The binder covers a long, largely hydrophobic surface on a glycosyltransferase from Bacteroidota. This surface runs from the target's C-terminal helix, over a patch of small residues, to a helix and loops that offer polar and charged partners.

Target sequence: MILVLLGTFVTDFKRPLVEIERLCEEGIITEEVIVQSGYTVFNEARHLTLRAFISPVEMAELHRRARVVITHAGAGSVTNAIKAEKKVIAIPRLAKYGEHVDDHQLEILHELAALNYILPWHDHVPLEEVLTKLDNFEPRSFIPGRSNMINYLINYVDSL

Starting binder, 67 residues: GEEEKEEKLRKMEEAYQKLKSILEERLDEVAKENPEDEDVKHRMLAIKLEIRFLSEYKMNKSIEIRQ

Computed backbone of the complex, before any changes:
Amino acid sequence: MILVLLGTFVTDFKRPLVEIERLCEEGIITEEVIVQSGYTVFNEARHLTLRAFISPVEMAELHRRARVVITHAGAGSVTNAIKAEKKVIAIPRLAKYGEHVDDHQLEILHELAALNYILPWHDHVPLEEVLTKLDNFEPRSFIPGRSNMINYLINYVDSL
Amino acid sequence: GEEEKEEKLRKMEEAYQKLKSILEERLDEVAKENPEDEDVKHRMLAIKLEIRFLSEYKMNKSIEIRQ
């Protein structure tokens, strides 16, 4: 099974889904594809199972089932997939396509790829080219744990 | 009401900026050790990911609060 994570940011991010659907139609992808779509609408999907939001318990199960994770380059999504010991293909949301407010995901992508944590799916690169690199991709499996500062902010805001 | 939402957003932004500042200081300290060292690069990346997680959390939570 391929797990696809678009994240839950409010803007559309169908660009990776267009390519994934094309490869499904062409018979290059023949396995089940499950998509965390968030706010993205993709009515053209014939081969993808779109789920707007996924509970943490179900998300953990989907990570266990996944052969590969294709994800937006959000810090949380990438970190969770690496901790689940999955090969990660990361594609950044880009400001020029209205996918995010800035290009911070591209910065994260470059650093993660440079240190061999993920396989980057750069703009204008066809997905089949990225997939040919997957079998020989030997990622690092360790990312340092989340600090108490993240938990502090979450708990503080929840108490307001 | 709208005053309560704006106060919550202000308090969240203030807390976020304090934590971001602490992480940026830690990042600068790690970078002084030898930024070409492989271990230092991984430790710097970990701190950068924390800063990005805080920013992503704040952005998403701000949208939720305004709704």

Binder helix 1 lies along target Met149 to Leu160. Helix 2 shares that stretch and also reaches target Ala75, His104 to Tyr117, Arg140 and Ser147. All structures and effects described here are computed, not measured. Each mutant is compared with the parent sequence, meaning the best design so far.

## Mutant 1

If Glu50→Trp/Tyr57→Met is introduced into the binder, binding is predicted to weaken. Tryptophan touches target Gly145 and Arg146 but gives up the glutamate's hydrogen bonds to Ser147. Methionine keeps the tyrosine's target partners, Leu153, Ile154 and Val157, without offering them a broad ring. Either helix 2 change could be responsible.

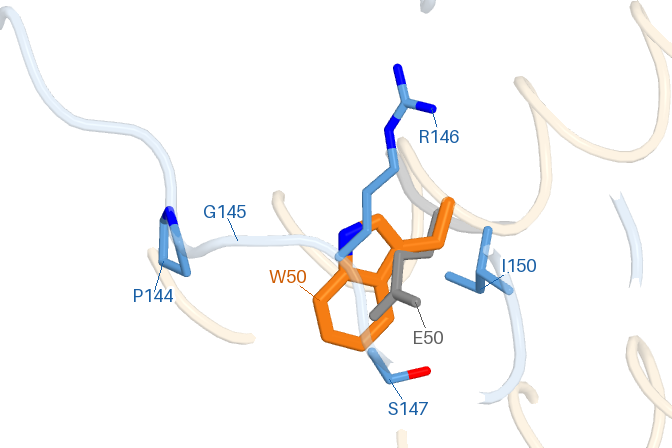
Binder Glu50→Trp, with the old side chain gray, the new one orange, and target residues including Gly145, Ser147 and Ile150 blue. Throughout, dashed lines are the polar contacts of just the one model drawn; a bond that most other predictions lack is treated as absent in the text.

## Mutant 2

In simulations of the complex, Lys8→Arg/Glu56→Arg is predicted to bind less favorably than the parent sequence. Binder position 8 still meets target Leu160. The likelier cause is Arg56, which only grazes target Thr8 and Phe9, whereas the glutamate rests on Gly74 and Ala75 and hydrogen-bonds to the Ala75 backbone.

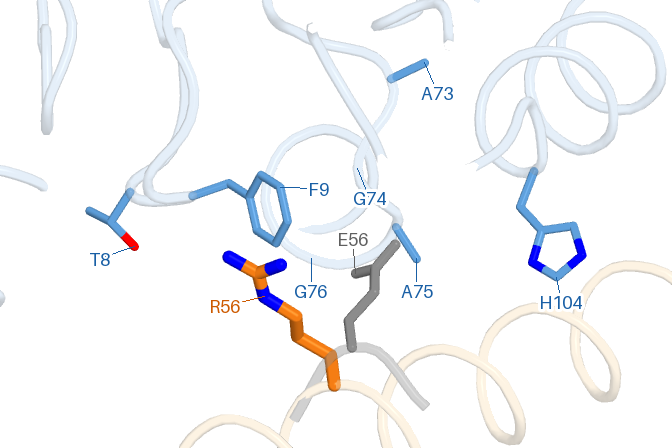
Glu56→Arg near target Thr8, Phe9, Gly74 and Ala75.

## Mutant 3

Leu23→Ile/Tyr57→Lys makes the design a worse binder in the prediction. Binder position 23 stays against target Met149. Lys57 gains a salt bridge to target Asp158 but leaves Leu153 and Ile154, and the binder shifts on the surface. The charge pair seems a poor exchange for hydrophobic cover.

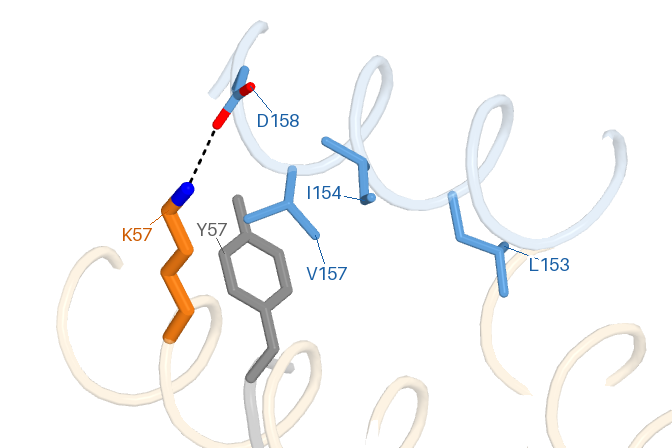
Tyr57→Lys beside target Leu153, Ile154, Val157 and Asp158.

## Mutant 4

The model says Glu38→Arg leaves the interface about as strong as before. A salt bridge from helix 2 to target Arg140 gives way to two neighboring positive charges. That pairing apparently matters little, perhaps because water screens it. The change is not kept.

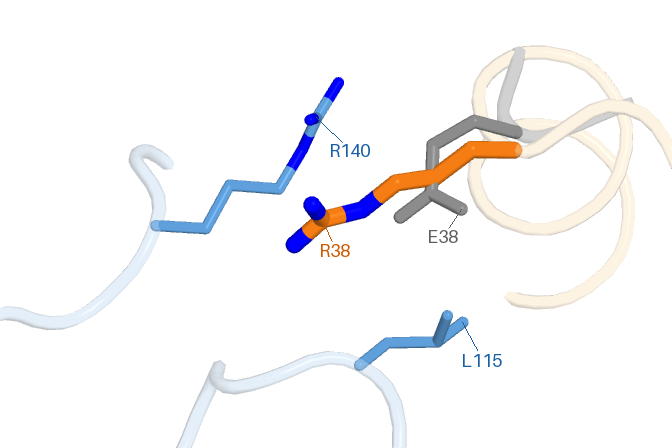
Glu38→Arg with target Leu115 and Arg140.

## Mutant 5

For the Arg52→Gln mutant, predicted binding improves. This helix 2 residue loses its salt bridge to target Glu107, stays against His104 and Ile108, and gains hydrogen bonds to the backbone of Ala73 and Ala75. Binder Glu56 meanwhile moves its hydrogen bond from target Ala75 to His104. A shorter, neutral amide may suit this exposed backbone better. Gln52 joins the parent sequence.

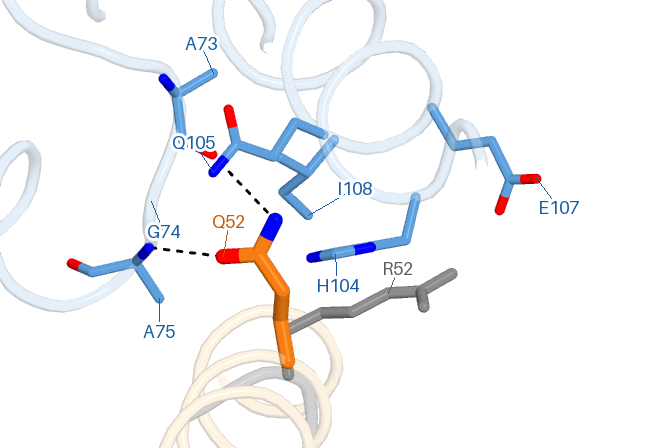
Arg52→Gln among target Ala73, Ala75, His104, Glu107 and Ile108.

## Mutant 6

Modelled binding with Lys48→Glu/Glu50→His worsens sharply. Binder Lys48 forms a salt bridge with target Glu111, and the change puts two acids side by side. His50 keeps the hydrogen bond to the backbone of target Ser147 but loses the one to its side chain. Repulsion is a plausible cause, though the two changes are not separated.

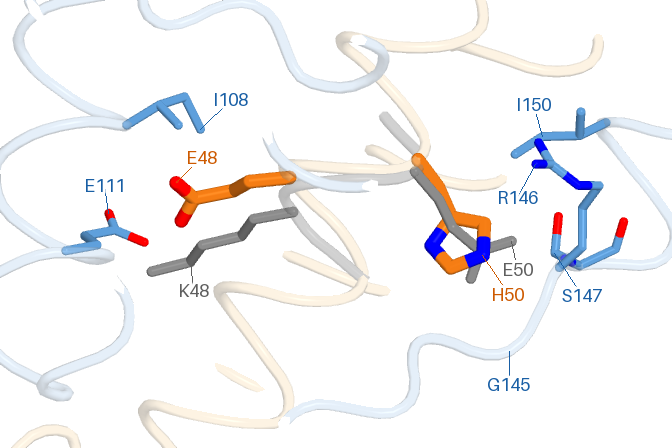
Lys48→Glu/Glu50→His with target Glu111, Ser147 and Ile150.

## Mutant 7

If the binder carries Met59→Leu, binding is expected to stay about the same. Late in helix 2, leucine touches target Phe9 and Val101 in place of His100. One modest loop contact appears to substitute for another, and the parent sequence keeps methionine.

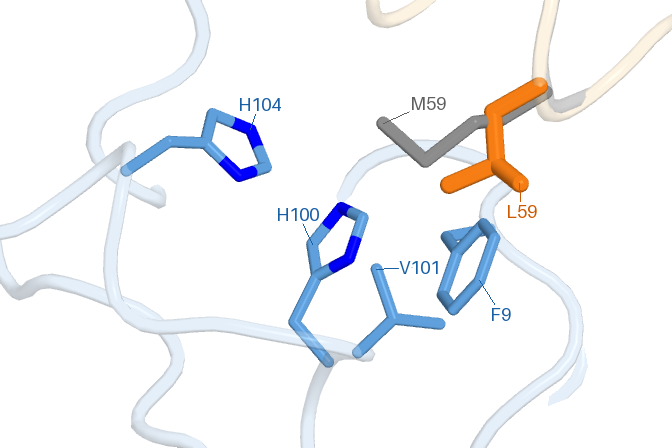
Met59→Leu near target Phe9, His100 and Val101.

## Mutant 8

In simulations, Arg26→Leu/Leu54→Tyr is predicted to bind far less favorably than the parent sequence. Binder position 26 loses only glancing contacts with target Ser147 and Met149. Tyr54 leaves target Ile150 for Ile154 and Val157, while helix 1 loses contacts along the same target helix. The larger ring may crowd this shared surface, although it is not tested alone.

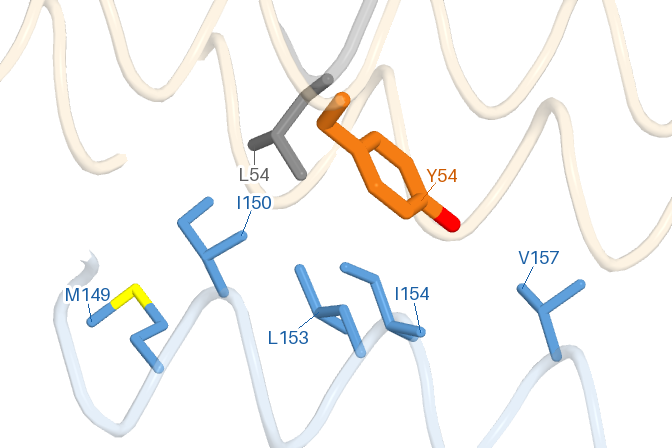
Leu54→Tyr against target Ile150, Leu153, Ile154 and Val157.

## Mutant 9

Glu3→Ala makes no appreciable difference to computed binding. At the start of helix 1, neither side chain has a lasting contact with the target, so there is probably little to gain or lose. The parent sequence stands.

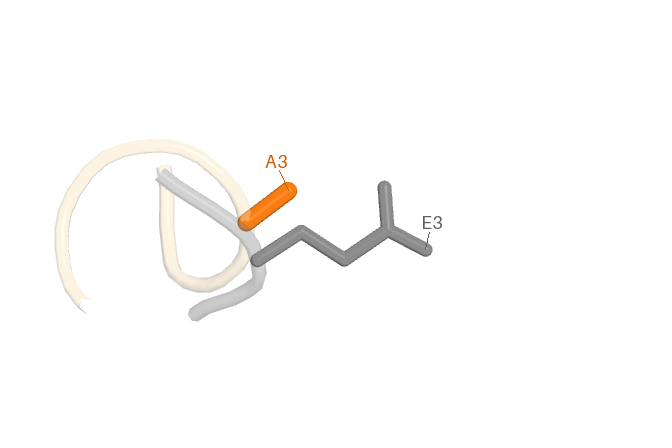
Glu3→Ala, with no target residue close enough to draw.

## Mutant 10

According to the model, Glu56→Ile greatly weakens the interface. In the parent sequence, the glutamate hydrogen-bonds to target His104 and Gln105. Isoleucine has no polar group to replace those bonds and merely brushes target Ala75. This single change suggests that the site depends on polar contacts from the carboxylate.

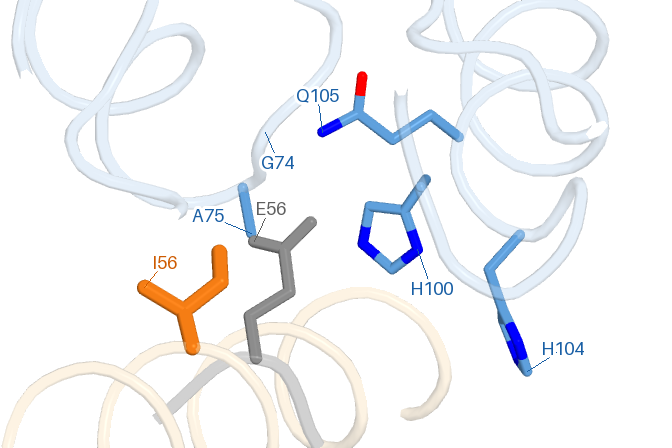
Glu56→Ile near target Ala75, His104 and Gln105.

## Mutant 11

For Leu49→Gln, binding is predicted to deteriorate. From the middle of helix 2, leucine sits against target Ala75, Ile108 and Ile143, whereas glutamine makes only faint contacts. A polar amide is probably a poor match for these nonpolar neighbors.

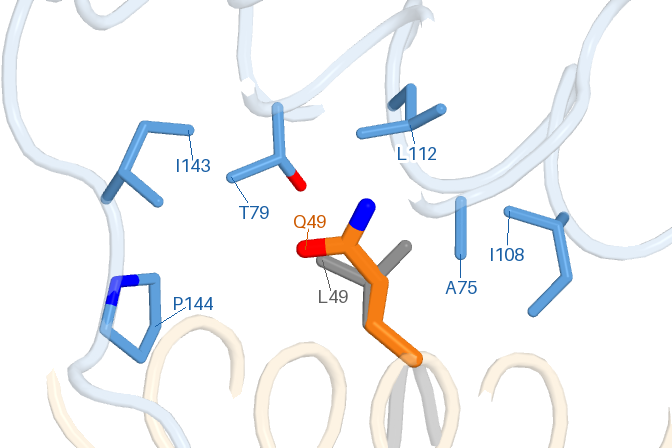
Leu49→Gln among target Ala75, Thr79, Ile108 and Ile143.

## Mutant 12

Predicted binding with Ile22→His holds. Histidine leans on target Met149 as isoleucine does, while other helix 1 contacts are traded. The position seems to tolerate a more polar side chain, but the change is not carried forward.

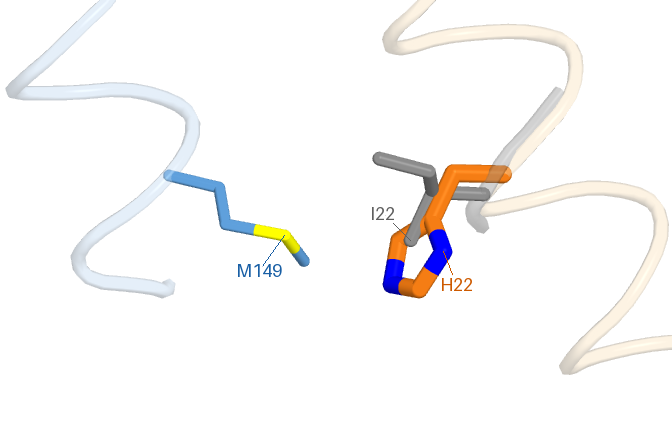
Ile22→His beside target Met149.

## Mutant 13

If Lys48→Glu/Glu56→Gln is introduced, binding is expected to weaken greatly. Binder Glu48 again faces the like charge of target Glu111. Gln56, though similar in size to glutamate, loses the hydrogen bonds to target His104 and Gln105. Both changes could contribute, in unknown shares.

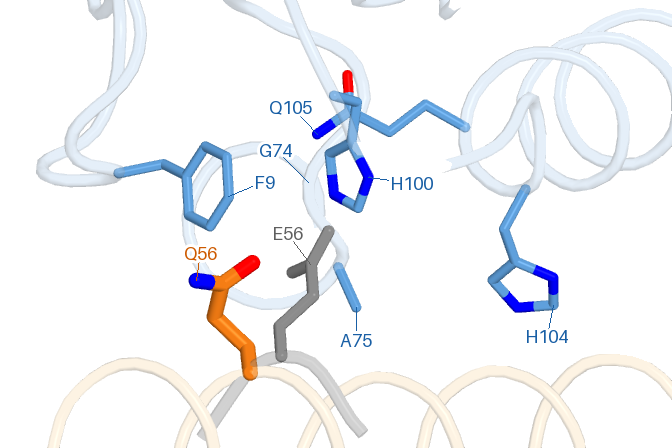
Glu56→Gln near target Phe9, His104 and Gln105.

## Mutant 14

In the simulated complex, Lys11→Arg/Leu54→Ala is expected to bind about as favorably as the parent sequence, which is retained. Arg11 preserves the contacts with target Tyr156 and Leu160. Ala54 scarcely reaches target Ile150 and Leu153, both covered by leucine, so position 54 seems to accept a smaller side chain more readily than a larger one.

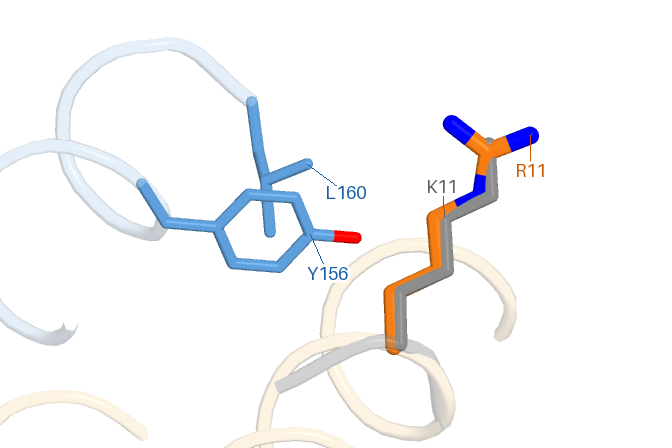
Lys11→Arg with target Tyr156 and Leu160.

## Mutant 15

Lys41→Phe/Leu45→Phe makes the design's predicted binding much worse. Phe41 still touches target Leu115, and Phe45 keeps Leu112, Leu115 and Tyr117 while losing Ile108 and Glu111. Binder Gln52 also loses its bond to target Ala73. Two rings may be too bulky for helix 2 to seat well here.

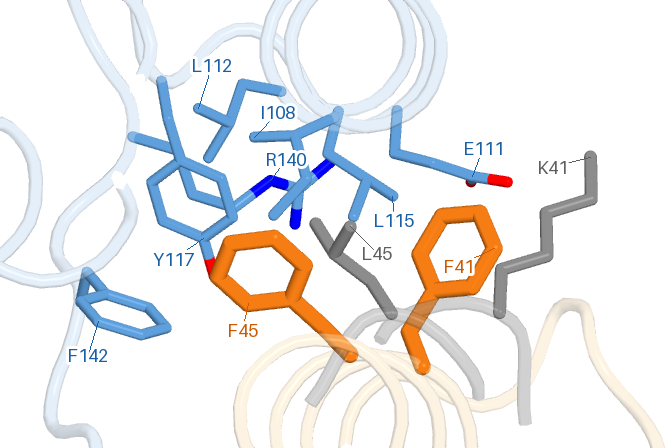
Lys41→Phe/Leu45→Phe against target Ile108, Leu112, Leu115 and Tyr117.

## Mutant 16

The model finds that Leu49→Ile/Tyr57→Arg weakens the interface. Ile49 keeps target Ile108 but exchanges Ala75 and Ile143 for Thr79 and Phe142. Arg57 abandons target Leu153 and Ile154 for a salt bridge to Asp158. The resemblance to lysine at this position points to lost hydrophobic contact, though isoleucine may share the blame.

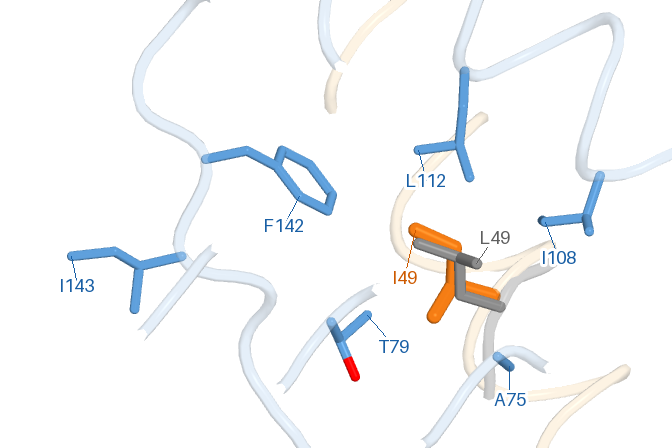
Leu49→Ile among target Ala75, Thr79, Ile108 and Phe142.

## Mutant 17

For Phe53→Met/Ser55→Glu, computed binding improves. Met53 stays on target Ala75 and Gly76 but leaves Ile150, which binder Tyr57 now reaches. Position 55 has no stable target contact before or after. Flexible methionine may fit the small residues better, or glutamate may favor the helix, but the contacts do not clearly explain the gain. Both changes enter the parent sequence.

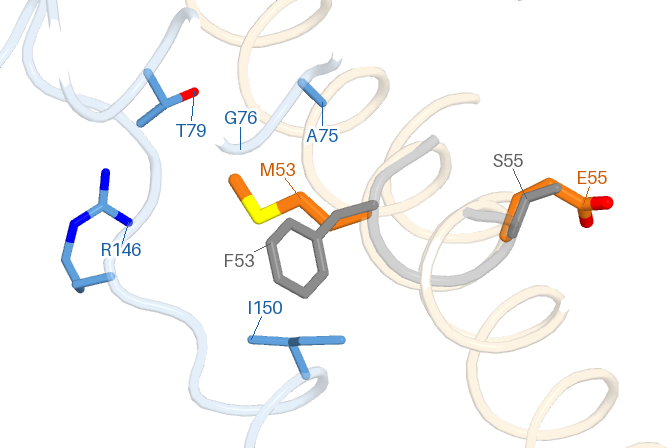
Phe53→Met/Ser55→Glu with target Ala75, Gly76 and Ile150.

## Mutant 18

Binding with Glu50→Tyr/Glu56→Lys is predicted to worsen greatly. Tyr50 touches target Phe142 and Ser147 but lacks the glutamate's hydrogen bond to the serine. Lys56 loses the bond to target His104 and finds no lasting partner. Removing both polar anchors probably accounts for the drop.

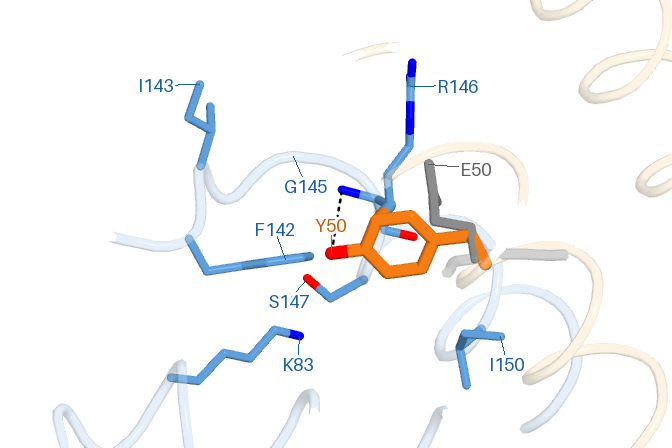
Glu50→Tyr near target Phe142, Ser147 and Ile150.

## Mutant 19

If Tyr57→Ser is introduced, modelled binding becomes far weaker. Tyrosine spans target Ile150, Leu153, Ile154 and Val157, while serine hardly reaches Ile154. Since serine also has a hydroxyl, the ring's reach and nonpolar surface appear to be what matters.

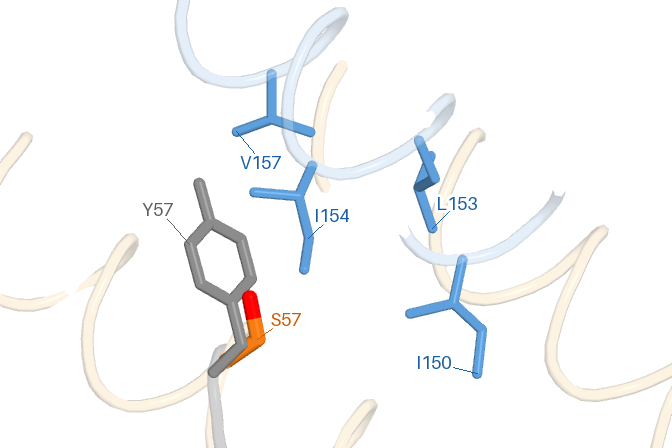
Tyr57→Ser beside target Ile150, Leu153, Ile154 and Val157.

## What the target favors

The best design carries Arg52→Gln/Phe53→Met/Ser55→Glu. It is predicted to bind far better than the starting binder, and its interface is modelled with confidence.

Final binder sequence: GEEEKEEKLRKMEEAYQKLKSILEERLDEVAKENPEDEDVKHRMLAIKLEIQMLEEYKMNKSIEIRQ

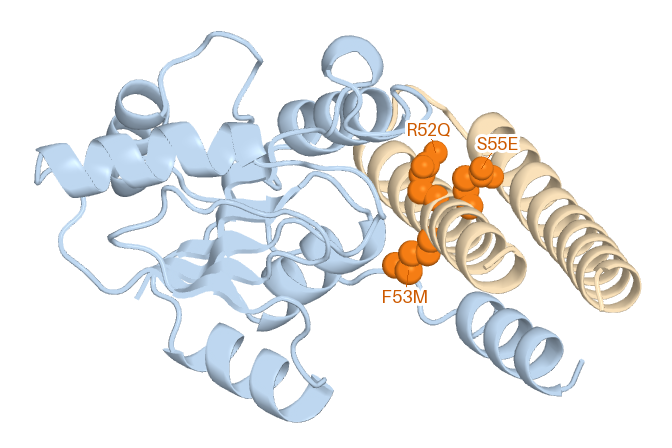
The final complex, with the target pale blue, the binder pale orange and the side chains that differ from the start as orange spheres.

The predictions favor a binder whose second helix combines hydrophobic cover with well-placed polar groups. Single changes support Tyr57 on the target's C-terminal helix, Leu49 against target Ala75 and Ile108, Glu56 bonded to target His104, and glutamine over arginine at 52. The backbone bonds first seen with Gln52 are absent from the final model, so they may not be its real advantage. Paired changes give less direct support to Lys48 opposite target Glu111, Glu50 at target Ser147, and Met53 together with Glu55.

Helix 1 adds nonpolar contact from target Met149 to Leu160. Binder positions 3, 11, 22, 38 and 59 tolerate the changes tried, with no predicted gain. The predictions argue against replacing either glutamate at 50 or 56, putting an acid at 48, making 49 polar, adding aromatic bulk at 54 or at 41 and 45 together, and trading the ring at 57 for a small or charged side chain.